Researcher: The surface this minibinder initially covers is a helical stretch of a terminase from Erythrobacteraceae, where leucines and a valine lie among charged side chains.

The target sequence is MPKRTKRTKLRPEQKATERGLTRHWRGLFLETLAETSNVSEAARVSGASPSRAYKLRRENTEFRKNWGAALLEGYEHLEMETLERLRFGTSPDDRKFDIPNALRLLTVHRESAAKEKARRGKRDKDAVLASLNAKLDRMRERKAATQLLLTHEGKVHDDRD

The starting binder is MKRLIRRLAEIAENPRQERYLLEWVRNNVMEAAAANGEPREGERLYREIARRFRAEIARRARQ

A model of the two together, with the target as the first chain:
């Protein structure tokens, strides 16, 4: 028997109820994107339009991060598929798999990922150092405010008599 | 980096305060590293700060 998607999926008009639909379609979208590297297919399977997915990507930092992670999973799949074919040969059904261009793309990706990792590492380091300095500024401000309050209390105490 | 180390050294008046400040730095650095998904980079940064802080404390003690 053919495998069928159950018809319990939410209807299009129900997708406007964001709280009930939003997390379910987002997860399915990201899962399909990771498996297929295909935005149109992920949109179709999740029941959201591509426009809605791209809008959410622009507006939601968490979704944008998970979108990037899904695409990175696609590179892992390509790497494993390329490695399998290099080790064990291709089957007749694999005529569309372009090994030379897959290797070229994987090489470019690894170079770009290494450069981005280094750039992010420097940016993250600078942000941490700035945060620590800002926290020291706040501690000094609080100490000064506390000292002012203690001086005021001592002044009141001295003025009593 | 230099600014942070100078400021930490100015605050530390005794070995107990030095230990507290290094623990405070470690906690903040490792929290940020966990949030970034880069714990090894956080450990590397903490070790650099600790090394420079201890060196600055030693330098000031010779003066």
């Amino acid at each position: 028997m053919p495998k069928r998607t159950k018809r319990t999926k939410l209807r299009p008009e129900q997708k406007a109820t964001e709280r009930g639909l939003t997390r379910h379609w987002r997860g399915l979208f990201l899962e399909t994107l990771a498996e297929t590297s295909n935005v149109s297919e992920a949109a179709r399977v999740s029941g959201a339009s591509p426009s809605r997915a791209y809008k959410l990507r622009r507006e939601n930092t968490e979704f944008r991060k998970n979108w990037g992670a899904a695409l990175l999973e696609g590179y892992e799949h390509l790497e494993m598929e390329t490695l399998e074919r290099l080790r064990f040969g291709t089957s007749p059904d694999d005529r569309k798999f372009d090994i030379p261009n897959a290797l070229r793309l994987l090489t470019v990706h690894r170079e770009s990922a290494a450069k981005e990792k280094a750039r992010r590492g420097k940016r993250d380091k600078d942000a941490v150092l700035a945060s620590l300095n800002a926290k020291l500024d706040r501690m000094r401000e609080r100490k000064a405010a506390t000292q002012l309050l203690l001086t005021h209390e001592g002044k009141v105490h001295d003025d009593r008599d | 980096m230099k600014r942070l180390i100078r400021r930490l050294a100015e605050i530390a008046e005794n070995p107990r305060q030095e230990r507290y400040l290094l623990e405070w730095v470690r906690n903040n650095v490792m929290e940020a590293a966990a949030a970034n998904g880069e714990p090894r980079e956080g450990e590397r940064l903490y070790r650099e700060i600790a090394r420079r802080f201890r060196a600055e404390i030693a330098r000031r003690a010779r003066q």

What holds them together?

Modeller: All structures and outcomes here are computed predictions about the interface, not measurements. Leu4 and Leu8 in the binder's first helix and Trp24 in its second lie against the patch around target Leu132 and Leu136. Binder Arg7, Glu38 and Glu48 add salt bridges. This design is the running best to begin with.

Researcher: What does Glu38Tyr/Ile49Leu do to the binder?

Modeller: The modelled interface deteriorates sharply. Glu38, in a loop, pairs with target Arg120, while Ile49 in helix 3 grazes target Leu129 and Leu132. The candidate cannot be placed reliably. Tyrosine lacks the charge for that salt bridge, though either mutation could be responsible.

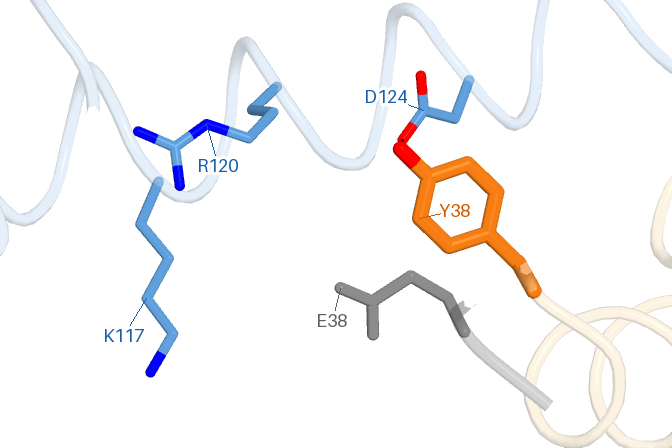
Glu38Tyr, with the old side chain gray, the new one orange, and target Lys117, Arg120 and Asp124 blue. These views use one predicted model apiece and draw its polar contacts as dashes; only those that persist from model to model count as bonds in the text.

Researcher: And Arg3Trp/Arg7His/Trp24Asp?

Modeller: It comes out far behind in the prediction, with no dependable pose. Binder Arg3 has only light contacts, but Arg7 bonds to target Asn133 and Asp137, and binder Trp24 covers target Leu132, Lys135 and Leu136. Replacing that broad ring with a small acid plausibly hurts, alongside losing arginine's reach.

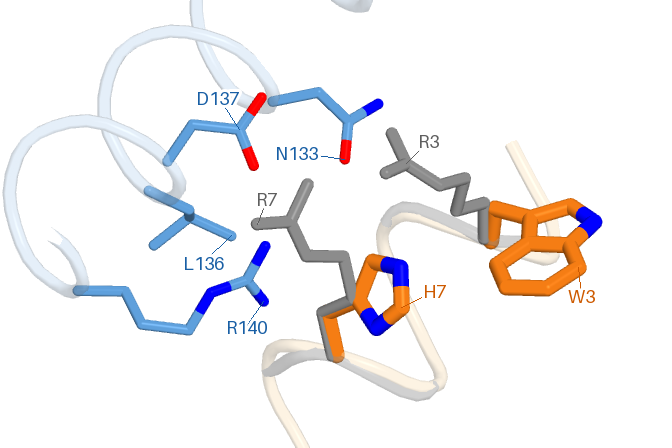
Arg7His and Arg3Trp on the earlier pose, with target Asn133, Leu136, Asp137 and Arg140.

Researcher: How about Leu8Arg/Ile49Ser?

Modeller: The modelled interface deteriorates badly. Binder Leu8 rests on target Leu136, and binder Ile49 skims the neighbouring leucines. Charged or polar replacements probably suit this oily strip poorly, but there is no trustworthy pose to inspect.

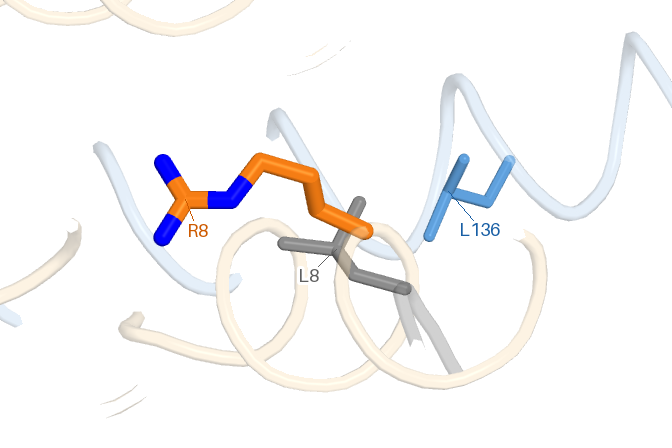
Leu8Arg on the earlier pose, with target Leu136.

Researcher: What happens with Arg3Gln/Glu48Asp?

Modeller: The prediction is essentially level, so the running best stays. Binder Gln3, like the arginine, just brushes target Asn133. The shorter Asp48 gives up the salt bridge to target Lys125, suggesting that this pairing is dispensable.

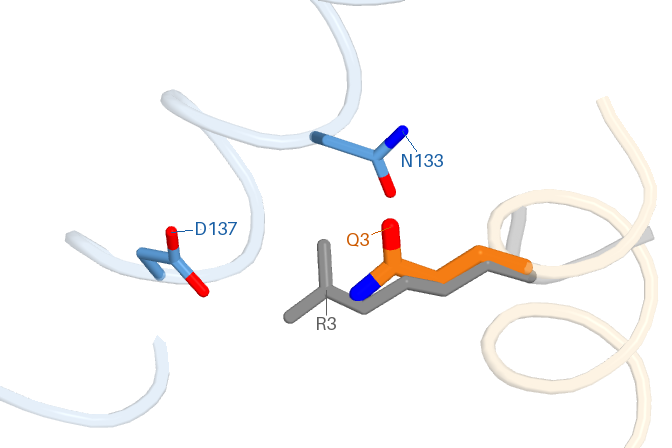
Arg3Gln with target Asn133 and Asp137.

Researcher: And Asn28Asp/Leu45Phe?

Modeller: The modelled interface holds steady, and neither mutation is kept. In helix 2, Asp28 turns a hydrogen bond with target Lys135 into a salt bridge. In helix 3, Phe45 retains target Lys125 and Val128 and reaches Leu129. Extra contacts need not bring a net gain.

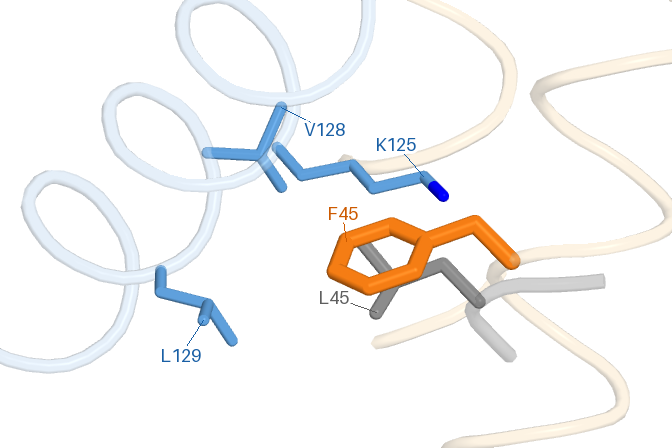
Leu45Phe with target Lys125, Val128 and Leu129.

Researcher: Where does Arg7Gln/Glu48Asp land?

Modeller: It comes out ahead in the prediction and becomes the running best. Binder Arg7 pairs with target Asp137 but sits near the positive Arg140; neutral glutamine hydrogen-bonds to both and still holds target Asn133 and Leu136. Binder Arg3 and Glu10 gain salt bridges to target Asp137 and Arg140, respectively, while binder Asp48 only grazes target Lys125. The reorganized polar network may explain the gain, though neither mutation appears alone.

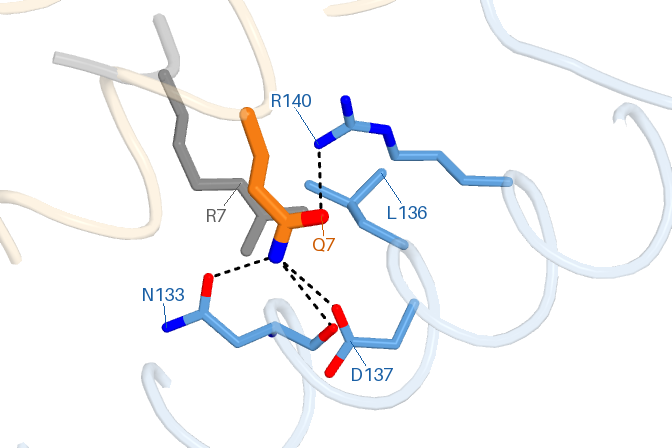
Arg7Gln with target Asn133, Leu136, Asp137 and Arg140.

Researcher: From there, what about Val25Pro/Glu41Tyr/Leu45Arg?

Modeller: This candidate falls far behind in the prediction and finds no convincing placement. Binder Val25 and Glu41 hardly meet the target, whereas Leu45 lies against target Lys125 and Val128. Proline may disrupt helix 2, and arginine would bring positive charge beside that lysine.

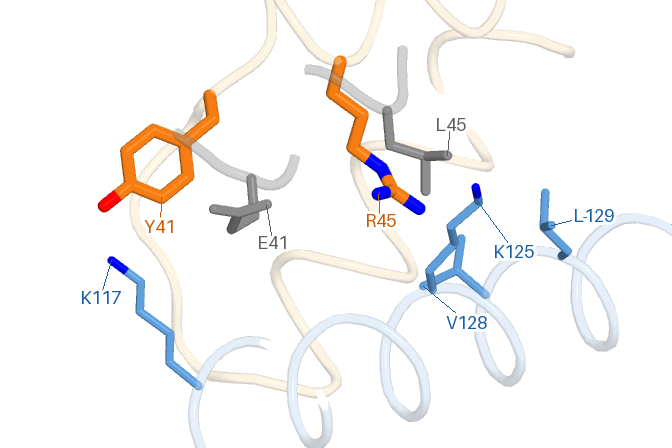
Leu45Arg and Glu41Tyr on the earlier pose, with target Lys117, Lys125, Val128 and Leu129.

Researcher: And Leu4Ile/Asn27Gln?

Modeller: The modelled interface deteriorates greatly. Binder Ile4 keeps target Leu132 and Asn133 and adds Leu129, but the binder shifts, its Ile11 meeting target Met139 and its Gln7 losing a hydrogen bond to target Asn133. Binder position 27 has no stable contact either way. Isoleucine branches nearer the backbone than leucine, which might disturb the fit.

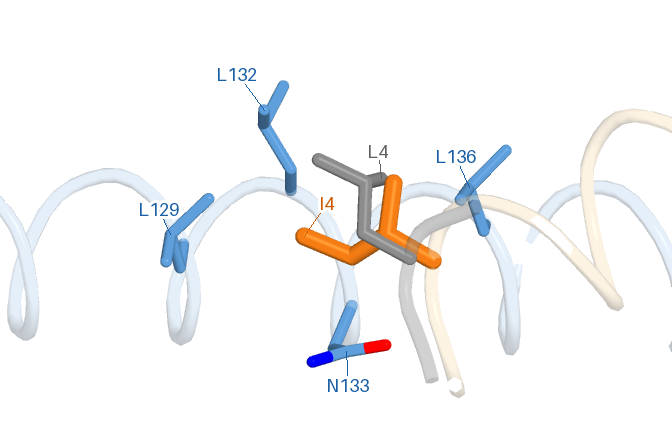
Leu4Ile with target Leu129, Leu132, Asn133 and Leu136.

Researcher: What comes of Tyr20Lys/Leu45Trp/Asp48Tyr?

Modeller: It comes out a long way behind in the prediction, its pose unresolved. Binder Tyr20 has no lasting contact to lose, while Leu45 and Asp48 sit by target Lys125. Phenylalanine at binder position 45 appears tolerated, but tryptophan and a nearby tyrosine together may crowd that edge.

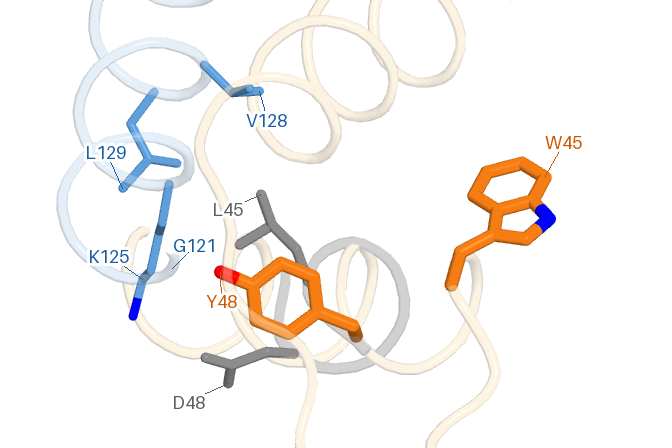
Leu45Trp and Asp48Tyr on the earlier pose, with target Gly121, Lys125, Val128 and Leu129.

Researcher: How does Arg3Asp/Tyr20Val fare?

Modeller: The modelled interface deteriorates steeply. The binder moves, bringing its Val20 onto target Leu149 and its Arg6 near the like-charged target Arg140. Binder position 3 loses its salt bridge to target Asp137, which an aspartate would tend to repel. Either mutation could drive the movement.

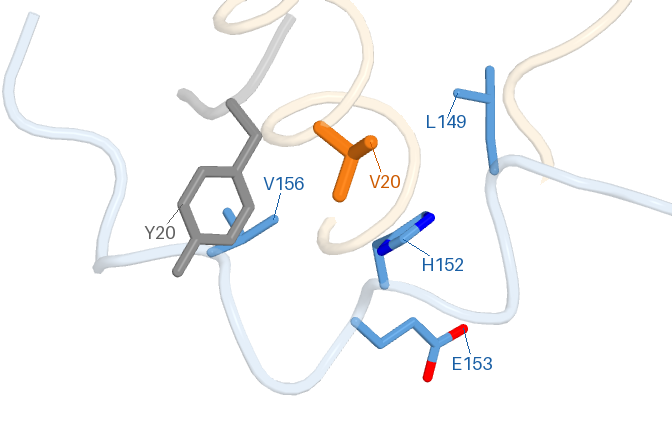
Tyr20Val with target Leu149, His152, Glu153 and Val156.

Researcher: And Glu13Asp/Ala32Arg?

Modeller: That comes out behind in the prediction. The pose shifts, and binder loop position 13 trades a glancing contact with target Lys143 for one with Arg160. Binder Arg32 lies against target Ala127 and Val128, where alanine scarcely reaches the valine. These contacts do not explain the decline.

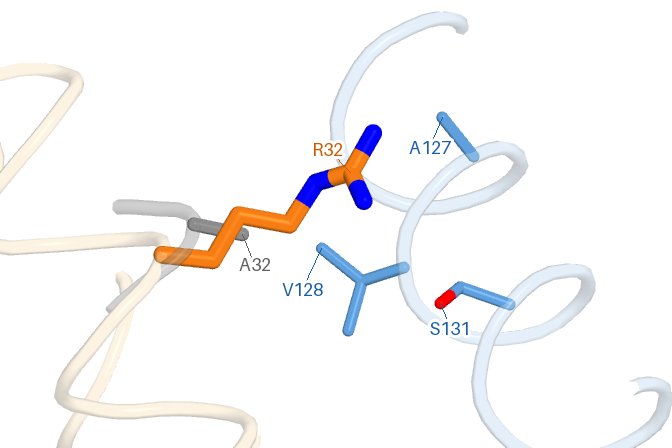
Ala32Arg with target Ala127, Val128 and Ser131.

Researcher: What about Tyr20Leu/Asn28His/Glu31Leu?

Modeller: The modelled interface improves greatly, making this the running best. The binder repositions, and helix 2 engages a further surface through positions 20 and 31, both previously without stable contacts. Its Leu20 nestles among target Leu86, Ile99, Pro100 and Leu103, and its Leu31 against target Tyr75, Arg110, Ala113, Ala114 and Lys117. Binder His28 stays by target Leu132 and Lys135, as asparagine does, but hydrogen-bonds to target Glu79 and Ser131.

Binder Ile11, Gln17 and Glu23 gain contacts too. The leucines plausibly anchor the helix in nonpolar patches while histidine links target helices, although their shares cannot be separated.

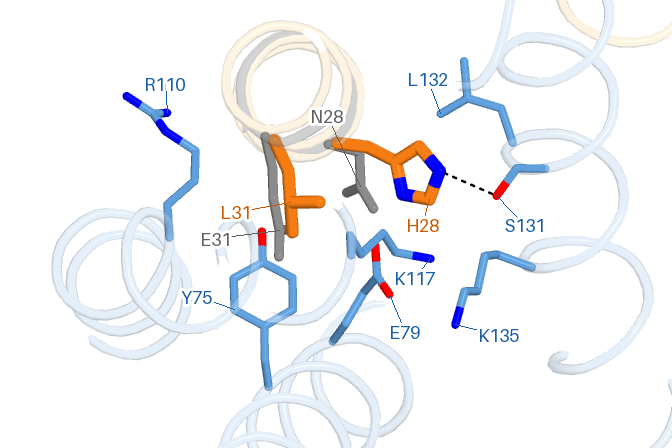
Asn28His and Glu31Leu, the old binder overlaid on the new pose, with target Tyr75, Glu79, Arg110, Lys117, Ser131, Leu132 and Lys135.

Researcher: What does Leu4Arg/Glu23Ser do to that design?

Modeller: It drops far behind in the prediction, without a reliable pose. Binder Leu4 sits against target Leu132 and Asn133, where arginine's charge may be hard to bury. Serine would also offer less side chain than binder Glu23 does to target Leu103.

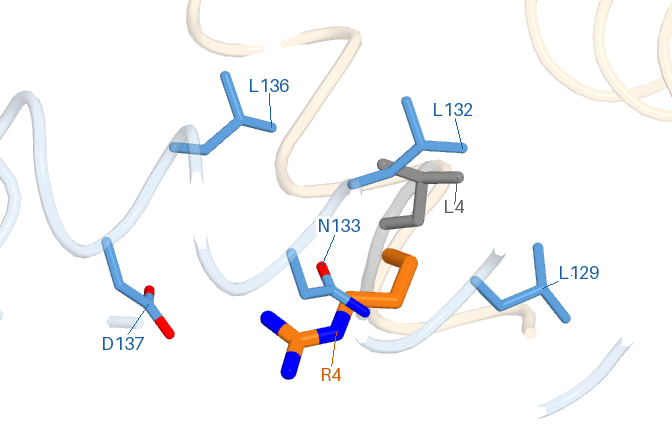
Leu4Arg on the earlier pose, with target Leu129, Leu132, Asn133, Leu136 and Asp137.

Researcher: And Leu4Val/Leu20Val?

Modeller: The modelled interface deteriorates severely, and no placement is credible. These leucines meet separate patches, around target Leu132 and Leu86. Valine is also nonpolar, so its shorter reach or weaker preference for helices probably matters at one or both sites.

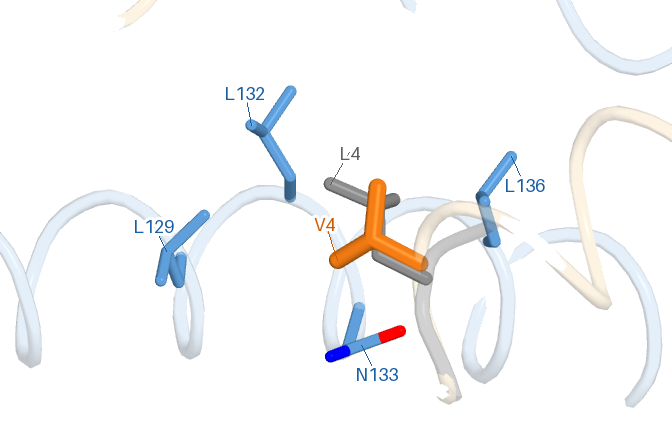
Leu4Val on the earlier pose, with target Leu129, Leu132, Asn133 and Leu136.

Researcher: How does Arg3Met/Leu31Ala compare?

Modeller: It comes out far behind in the prediction, with its position uncertain. Methionine cannot keep binder Arg3's salt bridge to target Asp137, and alanine probably leaves a gap where binder Leu31 fits between target Tyr75 and the helix bearing Ala113 and Ala114.

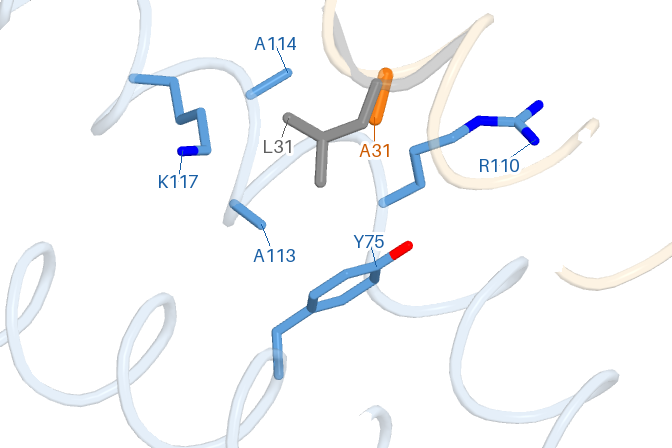
Leu31Ala on the earlier pose, with target Tyr75, Arg110, Ala113, Ala114 and Lys117.

Researcher: And Arg16His/Leu20Ala?

Modeller: Here the modelled interface deteriorates heavily. Binder position 16 loses only a faint touch on target Pro100, but binder Ala20 keeps none of leucine's packing. The pose shifts, and binder Ile11, Gln17 and Glu23 let go of target Arg87, Leu86 and Leu103. This suggests, without isolating it, that binder Leu20 secures that whole region.

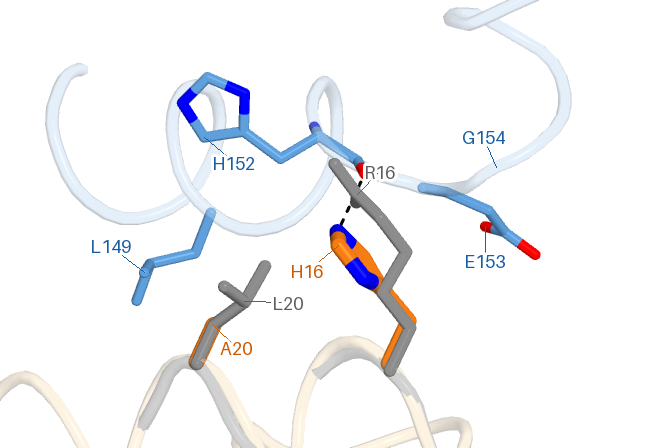
Leu20Ala and Arg16His, the old binder overlaid on the new pose, with target Leu149, His152, Glu153 and Gly154.

Researcher: What happens with Gln7Asn/Leu8His/Glu10Arg?

Modeller: The candidate lands far behind in the prediction and has no well-defined pose. Asparagine may be too short for binder Gln7's hydrogen bonds to target Asn133 and Arg140. Binder Leu8 and Glu10 only skim target Leu136 and Arg87, but their replacements would put polarity by the leucine and positive charge by the arginine.

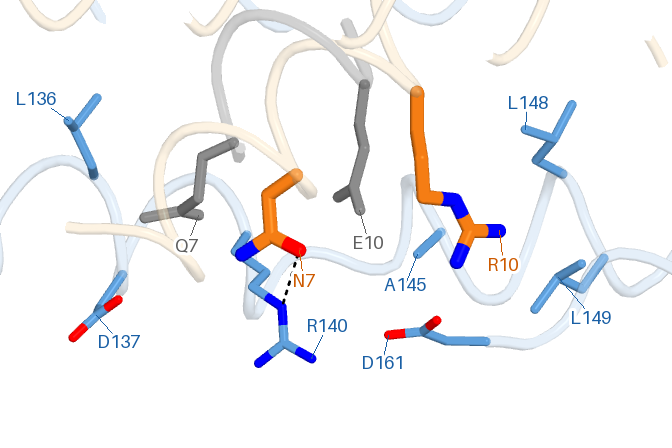
Gln7Asn and Glu10Arg with target residues including Leu136, Asp137 and Arg140.

Researcher: And Gln7Arg/Tyr46Trp?

Modeller: The modelled interface improves, and both mutations join the running best. Binder Arg7 regains its salt bridge to target Asp137 and keeps target Asn133 and Leu136, despite the nearby Arg140. Binder Asn27 gains a hydrogen bond to the backbone of target Thr107, while binder Leu4 loses its backbone bond to target Asn133. Neither ring at binder position 46 makes steady target contact, so any effect there is presumably indirect. Since the opposite swap at position 7 accompanies an earlier gain, the preference may depend on pose or partner mutation.

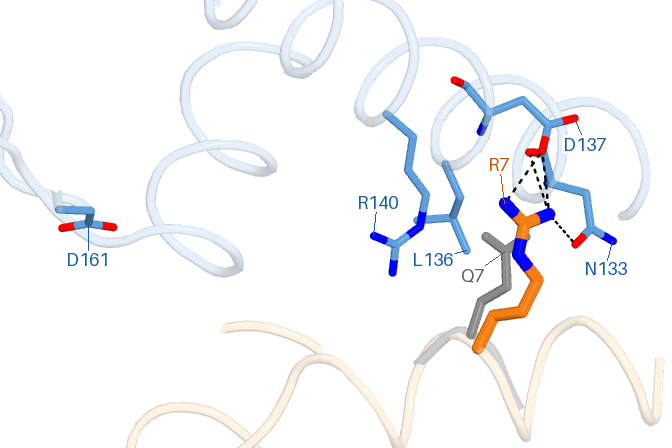
Gln7Arg with target Asn133, Leu136, Asp137, Arg140 and Asp161.

Researcher: What about Arg3Gln/Asn27Ser?

Modeller: It comes out about even in the prediction and is not carried forward. Binder position 3 loses its hydrogen bond to target Asn133. Binder Ser27 keeps target Tyr75 and Leu106 but drops the bonds to Thr107 and Arg110. Those bonds may contribute little, perhaps because water can replace them.

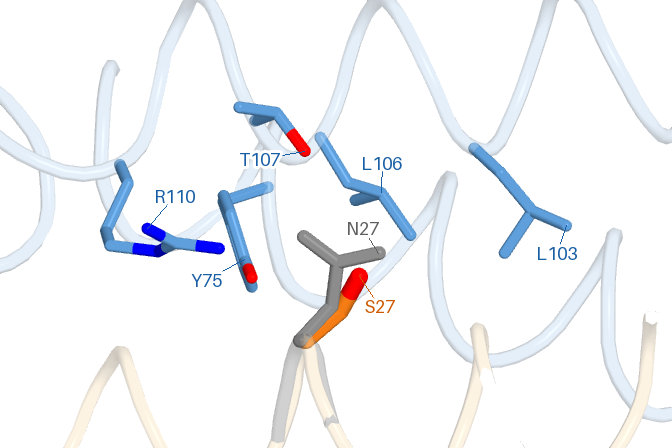
Asn27Ser with target Tyr75, Leu103, Leu106, Thr107 and Arg110.

Researcher: Which design is best overall?

Modeller: The Gln7Arg/Tyr46Trp candidate, which comes out far ahead of the start in the prediction, with a confidently modelled interface. With Arg7 restored, its net mutations are Tyr20Leu/Asn28His/Glu31Leu/Tyr46Trp/Glu48Asp.

Its sequence is MKRLIRRLAEIAENPRQERLLLEWVRNHVMLAAAANGEPREGERLWRDIARRFRAEIARRARQ

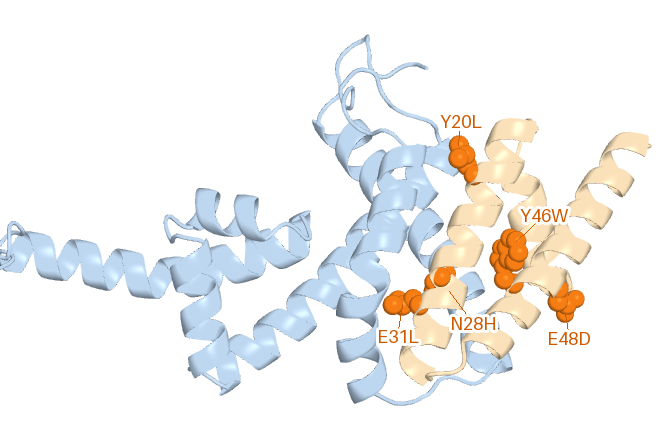
The whole final complex, target pale blue and binder pale orange, with side chains that differ from the start as orange spheres.

Researcher: So what does this target want from a binder?

Modeller: The predictions favor a second helix that spans several target helices. It carries leucine at 20 for target Leu86, Ile99 and Leu103, and leucine at 31 for the patch around target Tyr75 and Ala114. Between them, the binder's broad Trp24 contacts both target Leu83 and Leu132, and its His28 bonds to target Glu79 and Ser131. On the flanks, they favor binder Leu4, a long hydrogen-bonding arginine or glutamine at 7, and a nonpolar residue such as leucine at 45. Polar contacts from binder positions 3, 27 and 48 seem more negotiable.

Because the mutations come in groups, the cautions are inferences: avoid shrinking or rebranching the binder's leucines at 4, 20 and 31, putting charge against the target's leucine strip, placing an acid near target Asp137, or introducing proline into helix 2.